Engineer: The target is a Pseudomonadota general stress protein with an FMN-binding split barrel domain: MPSQKEIEKKLWSELKSDRTIMLGLESGAAGGTQPMTAVLEDDDRGPIWIFSSSDVDLVQALGVGPSAAVGQFVSKGHGLFASLHGQLQIQNDPATVERLWNPFIAAWYDGKDDPKLRLMRLDLDHAHVWLNENSVFAGIKMLFGTDPKKDYKDKTADIAL

The starting design is a 63-residue minibinder: RGEFFSEEPVTIEELKELIEERSQLSDQFKVQLAVHPSPKAVKGFEKLQAEYLELIREYKAAQ

In silico complex, binder last:
Amino acid sequence: MPSQKEIEKKLWSELKSDRTIMLGLESGAAGGTQPMTAVLEDDDRGPIWIFSSSDVDLVQALGVGPSAAVGQFVSKGHGLFASLHGQLQIQNDPATVERLWNPFIAAWYDGKDDPKLRLMRLDLDHAHVWLNENSVFAGIKMLFGTDPKKDYKDKTADIAL
Amino acid sequence: RGEFFSEEPVTIEELKELIEERSQLSDQFKVQLAVHPSPKAVKGFEKLQAEYLELIREYKAAQ
């Protein structure tokens, strides 16, 4: 079993590479979760950014936030599964929009000041991570921004999905 | 001028990396189009795909 630090690094690496999460509010508003593209600035931590629109049901249900949210992630090769938990809010900061801007984002909007643009920020509190390695499927709970050693005392055993 | 272009000739390995990154970005864009259809985004995606095809042609010519 890899260390917690190795698992966290793998989670952030896979999220940066694969980027699609099934995102929704813990309340279940807007019909549960839907595919969203995660934008990350750092390779190994930080807020998860999601560009969206005022027309999107999740954004309308969120309002401004913050609200408890869940994101589900499955890596391309099925080596890693994650349930991401944290606080979701709108942060339409012009400096952040500018910093994250690229041609793939630009295609959705009439410029950086498009009135429909909604930039969501997800700050993770914890994650449940399942690894599919060496014929073993094992789950681990991870806490973000706290003492990592507290997290491991409540680890799950091998489970089948 | 984005991070995907260079004023200097790029190596075959750099072209391969650019192609792979663009492939992943294109796949992610298609997912978002399925979730939130947008004629504007479709048109923008067509331009991005034309650039991607040019990278592939450049890579093949360099082999």

Where does it sit?

Analyst: Its first two helices and their connecting loop cover a largely hydrophobic patch around target Phe104, Ala107, Trp108 and Pro35, bordered by Asp18, Arg19 and Asp110. All structures and binding outcomes here are computed predictions, with no assay behind them.

Engineer: What do the binder replacements Q28D and L48Y do?

Analyst: Predicted affinity falls. Binder Gln28, in the first helix, hydrogen-bonds to the backbone of target Asp18, while binder Leu48, in the second, rests on target Pro103 and Phe104. The candidate cannot be placed reliably, so its contacts offer no explanation.

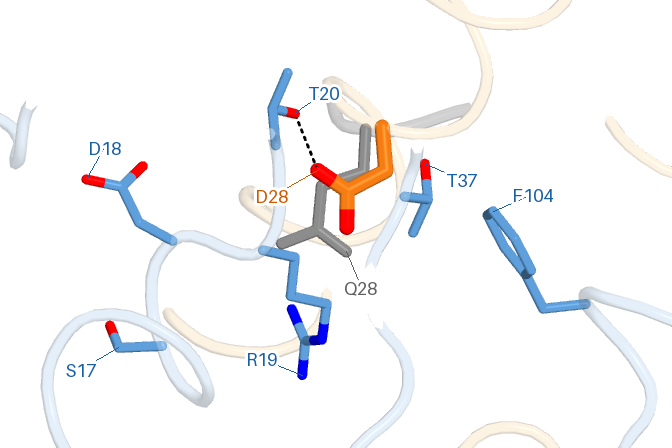
Q28D near target Asp18 and Arg19, with the old side chain gray, the new one orange and target residues blue. Here and below, any dashes link polar atoms that lie close in one sampled model; a bond that most other predictions lack is treated as absent in the text.

Engineer: And F4L with Q28A, again from the start?

Analyst: Computed binding goes up sharply, making this the working design. Binder loop position 4 has no lasting target contact either way. Ala28 gives up glutamine's hydrogen bond and only grazes target Asp18, Arg19, Thr20 and Thr37, while binder Lys40 loses its salt bridge to target Asp110. A small residue may fit position 28 more easily, though the contacts alone don't explain the gain.

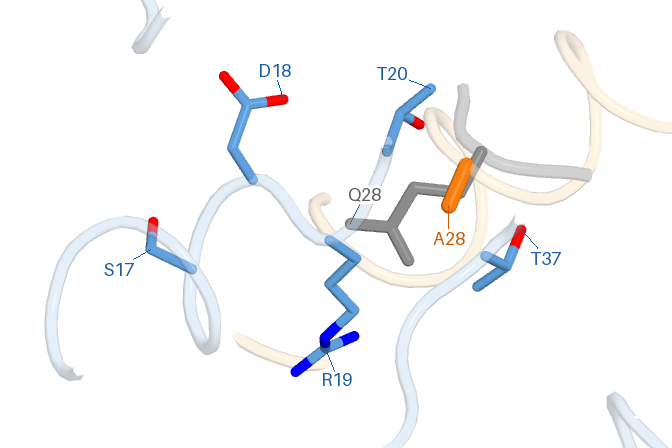
Q28A beside target Asp18, Arg19, Thr20 and Thr37.

Engineer: What about adding Q24N and V35F?

Analyst: Predicted binding is greatly reduced. Binder Asn24 trades a hydrogen bond with target Ser17 for one with Lys76. Binder Phe35 reaches target Gln34 as well as Pro35, but binder Gln32 loses its hydrogen bond to that proline's backbone. The larger ring may disturb this bond.

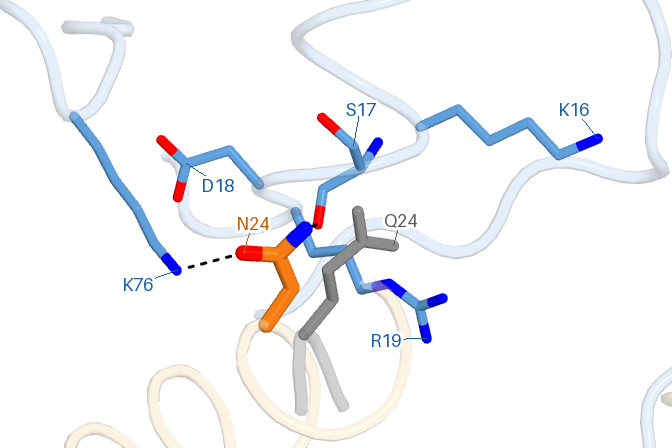
Q24N with target Ser17 and Lys76.

Engineer: How do G2E and H36Q fare?

Analyst: That candidate is much less likely to bind, by the model. Binder position 2 makes no steady contact before or after. In the connecting loop, His36 leans on target Val56, whereas glutamine merely brushes it. Binder Gln32 again loses its backbone bond, suggesting that the loop helps seat it.

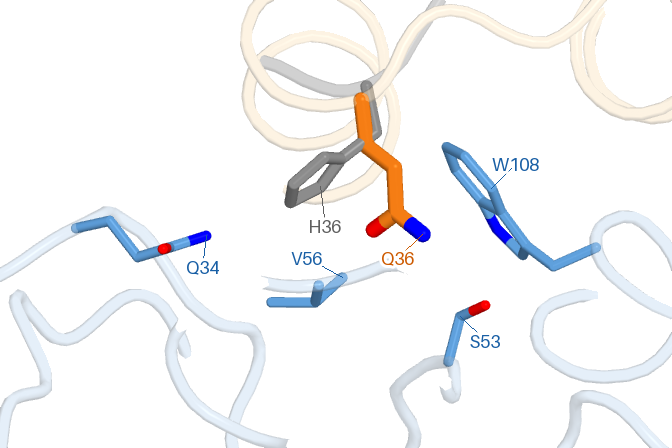
H36Q among target Ser53, Val56 and Trp108.

Engineer: What happens with E3D and A28Q?

Analyst: Computed binding goes down. Binder Gln28 regains its bond to the target Asp18 backbone, and binder Lys40 its salt bridge. Since position 3 stays off the interface, this points to alanine at 28 as the earlier benefit. Polar contacts may not repay the cost of shedding water.

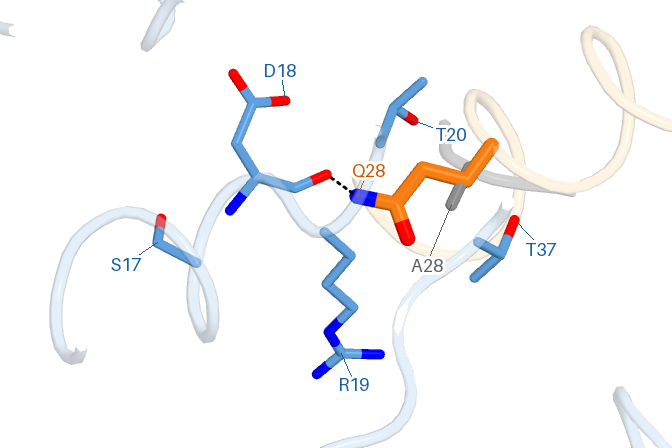
A28Q next to target Asp18 and Arg19.

Engineer: And R22V with L48M?

Analyst: Predicted affinity falls. Binder Arg22 lies against target Phe104, which the shorter valine hardly reaches. Binder Met48 keeps target Phe104 but lets go of Pro103. Thinner coverage of this hydrophobic patch is a plausible cause.

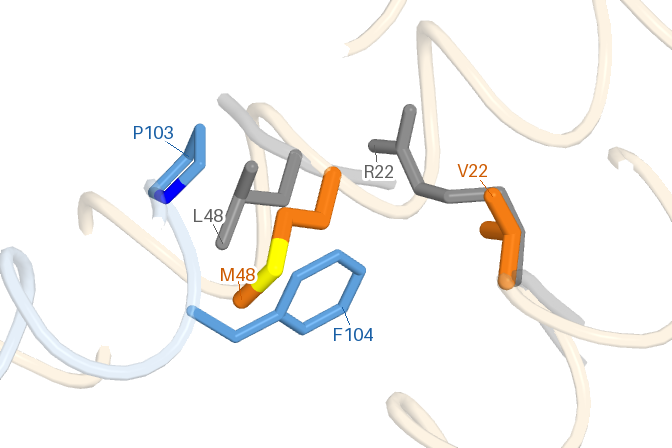
R22V and L48M around target Pro103 and Phe104.

Engineer: What comes of A28L and H36N?

Analyst: Computed binding goes down steeply. Binder Leu28 now presses on target Arg19, and binder Asn36 touches target Trp108 as well as Val56. However, binder Leu25 loses target Arg19, and binder Gln24 exchanges its side-chain contacts with target Ser17 for a backbone bond. Leucine may crowd its neighbours, though its effect isn't isolated.

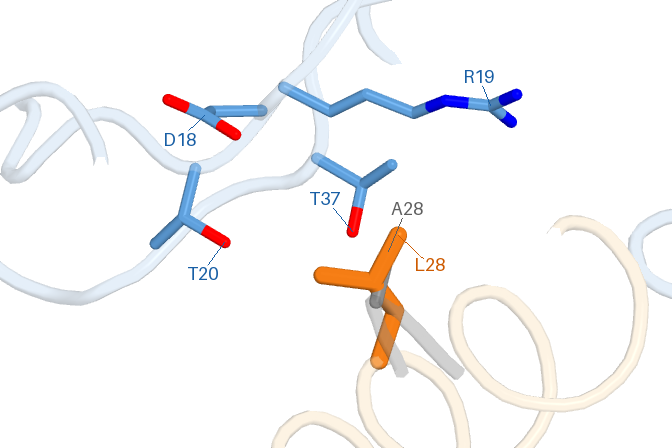
A28L facing target Arg19 and Thr20.

Engineer: Suppose Q24N comes with S26L?

Analyst: Predicted affinity rises, and both replacements join the working design. Binder Asn24 hydrogen-bonds to target Ser17, as glutamine does, and adds bonds to that residue's backbone and to target Lys76. Binder Leu26 settles against target Phe104, which serine only skims, putting a nonpolar side chain on an aromatic ring. Either replacement could contribute, although Q24N alongside V35F shows that asparagine guarantees nothing.

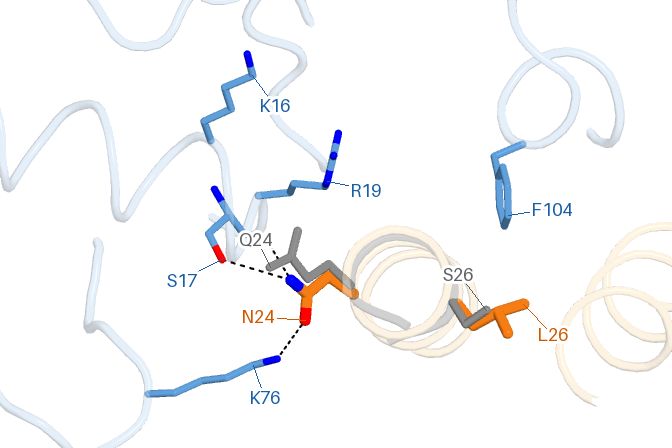
Q24N and S26L with target Ser17, Lys76 and Phe104.

Engineer: From there, what do H36V and A41F do?

Analyst: Predicted binding is severely reduced. In the working design, His36 touches target Val56, and Ala41, in the binder's second helix, sits against target Trp108. Phenylalanine may be too large for that space, but the candidate has no dependable pose to confirm it.

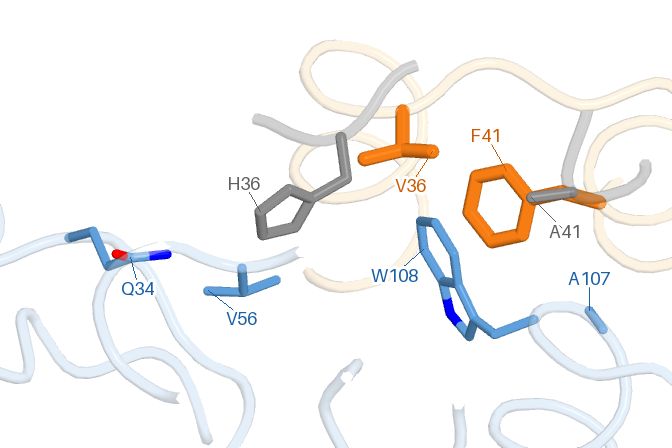
H36V and A41F near target Val56 and Trp108.

Engineer: How about L26Y and K40R?

Analyst: Predicted affinity falls a long way. Binder Tyr26 scarcely meets target Phe104, unlike leucine. Binder Arg40 spreads across target Ala107 through Asp110 but lacks lysine's hydrogen bond to the Tyr109 backbone. Broader contact apparently cannot make up for those losses.

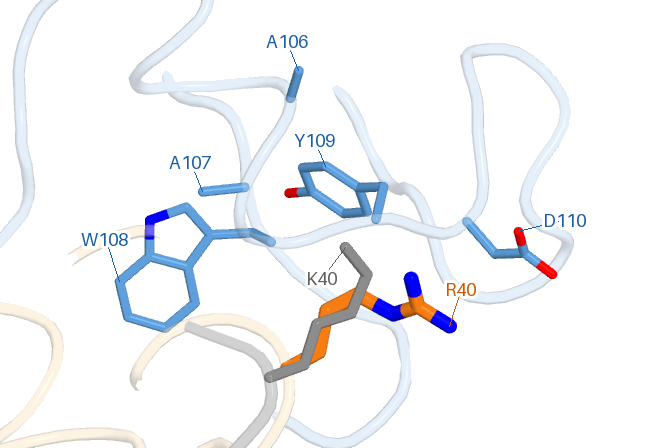
K40R along target Ala107, Trp108, Tyr109 and Asp110.

Engineer: And N24Y with G44W?

Analyst: The model makes this candidate far less likely to bind. Tyrosine probably cannot reproduce binder Asn24's bonds to target Ser17 and Lys76, and tryptophan adds great bulk where binder Gly44 just reaches target Ala107. With no trustworthy placement, both explanations are conjecture.

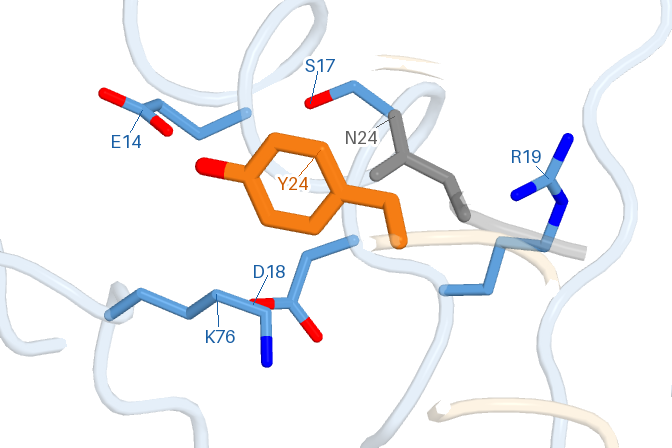
N24Y beside target Ser17 and Lys76.

Engineer: What do S38T and L48F give?

Analyst: Predicted binding is reduced. Binder Thr38 loses serine's contact with target Trp108. Binder Phe48 adds target Ala107, but binder Leu26 comes off target Phe104 and binder His36 off target Val56. The local gain may come at the cost of the fit elsewhere.

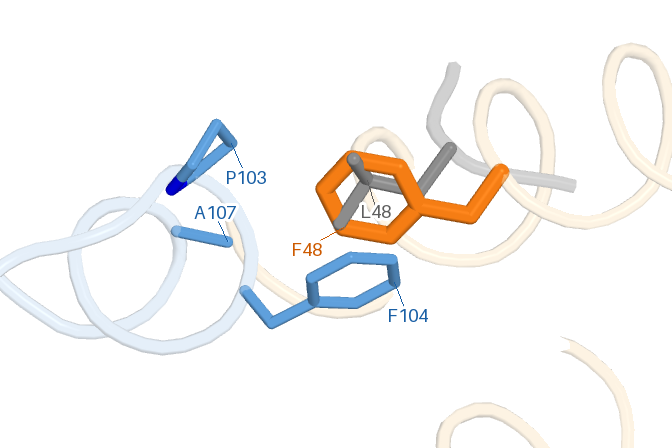
L48F with target Pro103, Phe104 and Ala107.

Engineer: What about E21Q and L33F?

Analyst: Computed binding goes down sharply. Binder position 21 loses its faint touch on target Arg19. Binder Phe33 meets target Trp108 just as leucine does, but binder His36 leaves target Val56. The bigger ring may displace the loop, though removing the negative charge near Arg19 could also matter.

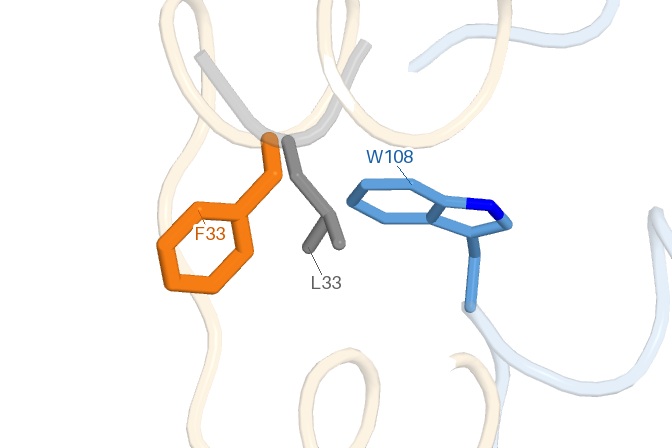
L33F against target Trp108.

Engineer: How does the candidate with Q32W and L33M fare?

Analyst: Predicted affinity falls heavily. Binder Gln32 and Leu33 both lie against target Trp108, and Gln32 also bonds to the target Pro35 backbone. Tryptophan is unlikely to fit as that slender amide does, but no reliable pose emerges to show the new contacts.

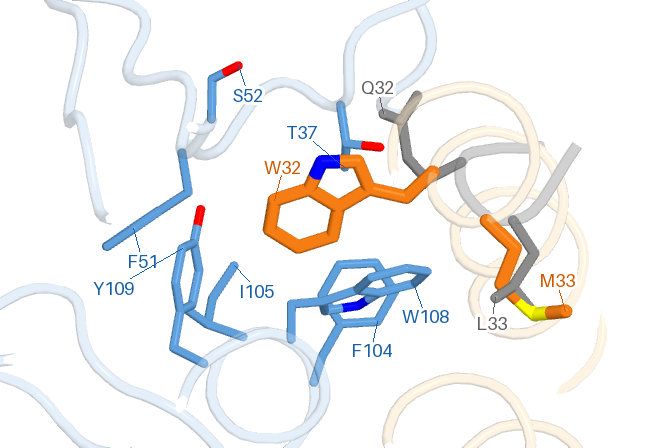
Q32W and L33M near target Thr37 and Trp108.

Engineer: And F29I with K40S?

Analyst: Predicted binding is greatly reduced. Binder Phe29 spans target Phe104, Ala107 and Trp108, while binder Lys40 reaches the target Tyr109 backbone. The shorter replacements probably lack that reach, although the candidate's position is too uncertain to tell.

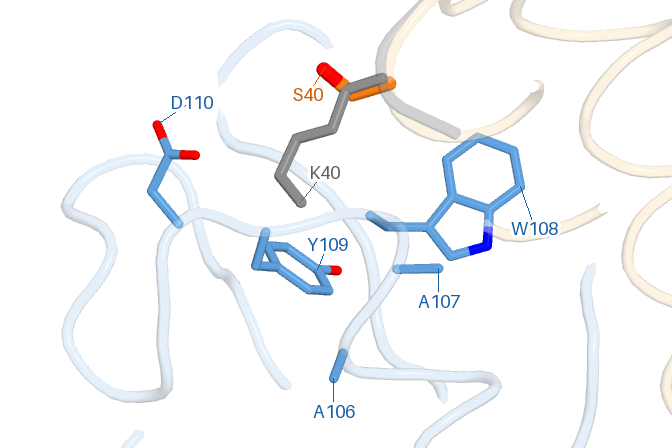
K40S near target Tyr109 and Asp110, with the candidate laid onto the working design's pose.

Engineer: What happens with R22Y and L33I?

Analyst: Computed binding goes down. Binder Tyr22 still touches target Phe104, and binder Ile33 still touches target Trp108. The contacts are unchanged, so they don't explain this result.

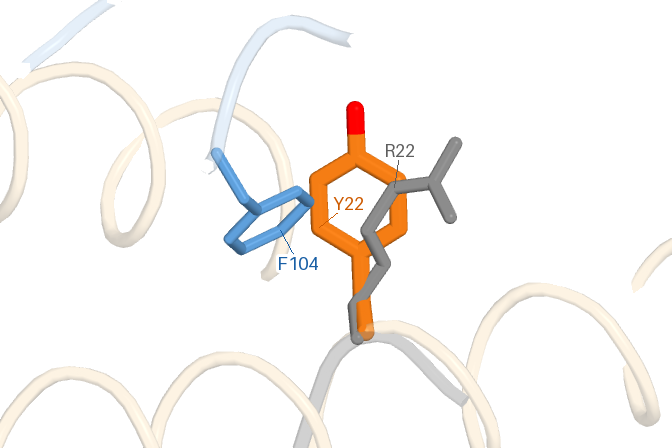
R22Y beside target Phe104.

Engineer: What about L25E and L48W?

Analyst: By the model, the candidate is much less likely to bind. Binder Glu25 keeps leucine's contacts with target Arg19 and Phe104, but brings a charge against the aromatic ring. Binder Trp48 adds target Ala107, while binder Arg22 and Leu26 both lose target Phe104. As with L48F, a large ring may push the first helix away.

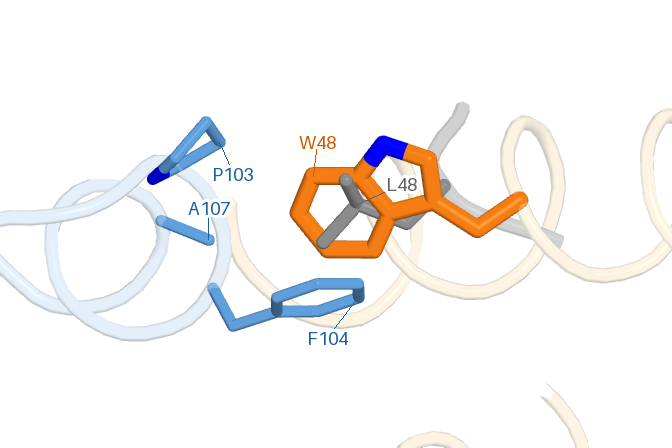
L48W with target Pro103, Phe104 and Ala107.

Engineer: And R22L together with F29I?

Analyst: Predicted affinity falls steeply. Binder Ile29 retains only target Trp108, and binder positions 22, 26 and 29 all lose target Phe104. Binder Gln32 also switches its hydrogen bond from target Pro35 to Thr37. Uncovering Phe104 probably contributes, though neither replacement can be blamed alone.

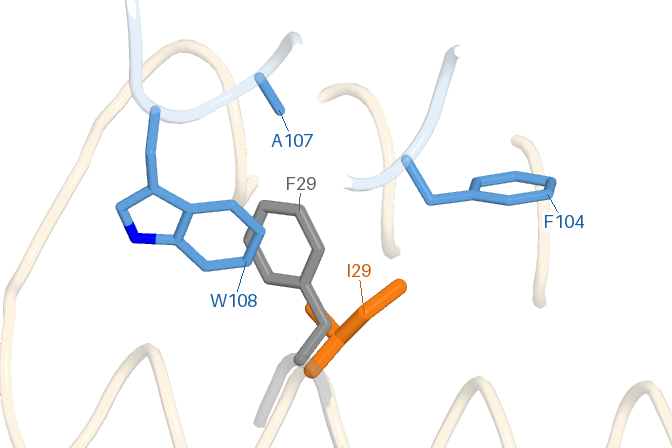
F29I among target Phe104, Ala107 and Trp108.

Engineer: What do R22M and A41L do?

Analyst: Computed binding goes down by a wide margin. Binder Met22 keeps target Phe104, and binder Leu41 reaches target Ala107 as well as Trp108. Yet binder Val31, Leu33 and His36 lose target Pro35, Trp108 and Val56, respectively. Leucine may act as a wedge where alanine allows a close approach.

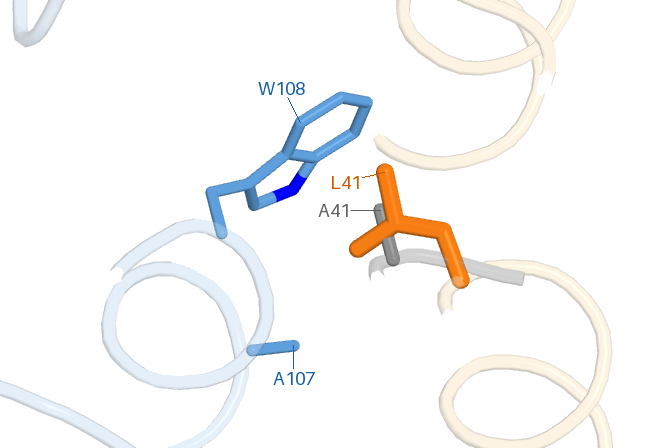
A41L against target Ala107 and Trp108.

Engineer: Which design comes out best overall?

Analyst: The working design carrying F4L, Q24N, S26L and Q28A, whose predicted binding is greatly improved over the start, with a confidently modelled interface. Its sequence is: RGELFSEEPVTIEELKELIEERSNLLDAFKVQLAVHPSPKAVKGFEKLQAEYLELIREYKAAQ

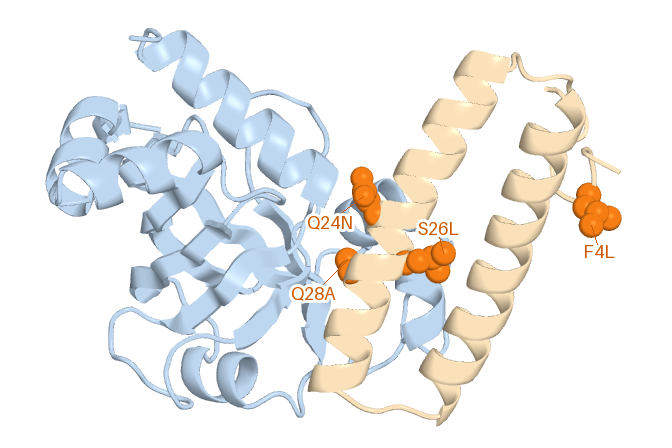
The final complex, with the target pale blue, the binder pale orange and the side chains of F4L, Q24N, S26L and Q28A as orange spheres.

Engineer: So what does this target want from a binder?

Analyst: The predictions favor snug, mostly nonpolar coverage of its aromatic patch. Binder Arg22, Leu25, Leu26 and Leu48 surround target Phe104, binder Leu33, Ser38 and Ala41 meet target Trp108, and binder Phe29 bridges both rings. Nearby, binder Val31 and Val35 cover target Pro35, and binder His36 rests on target Val56.

They also favor polar side chains of the proper reach: binder Asn24 for target Ser17 and Lys76, binder Asp27 for a salt bridge to that lysine, and binder Gln32 and Lys40 for the target backbone at Pro35 and Tyr109. Alanine appears to suit binder positions 28 and 41.

They disfavor extra bulk at those alanines, large rings at binder positions 35 and 48, and replacements that uncover target Phe104 or break the bond to Pro35. Because the replacements come in pairs, these individual preferences are inferences. The recurring pattern is that a new contact often accompanies weaker predicted binding when existing ones are lost.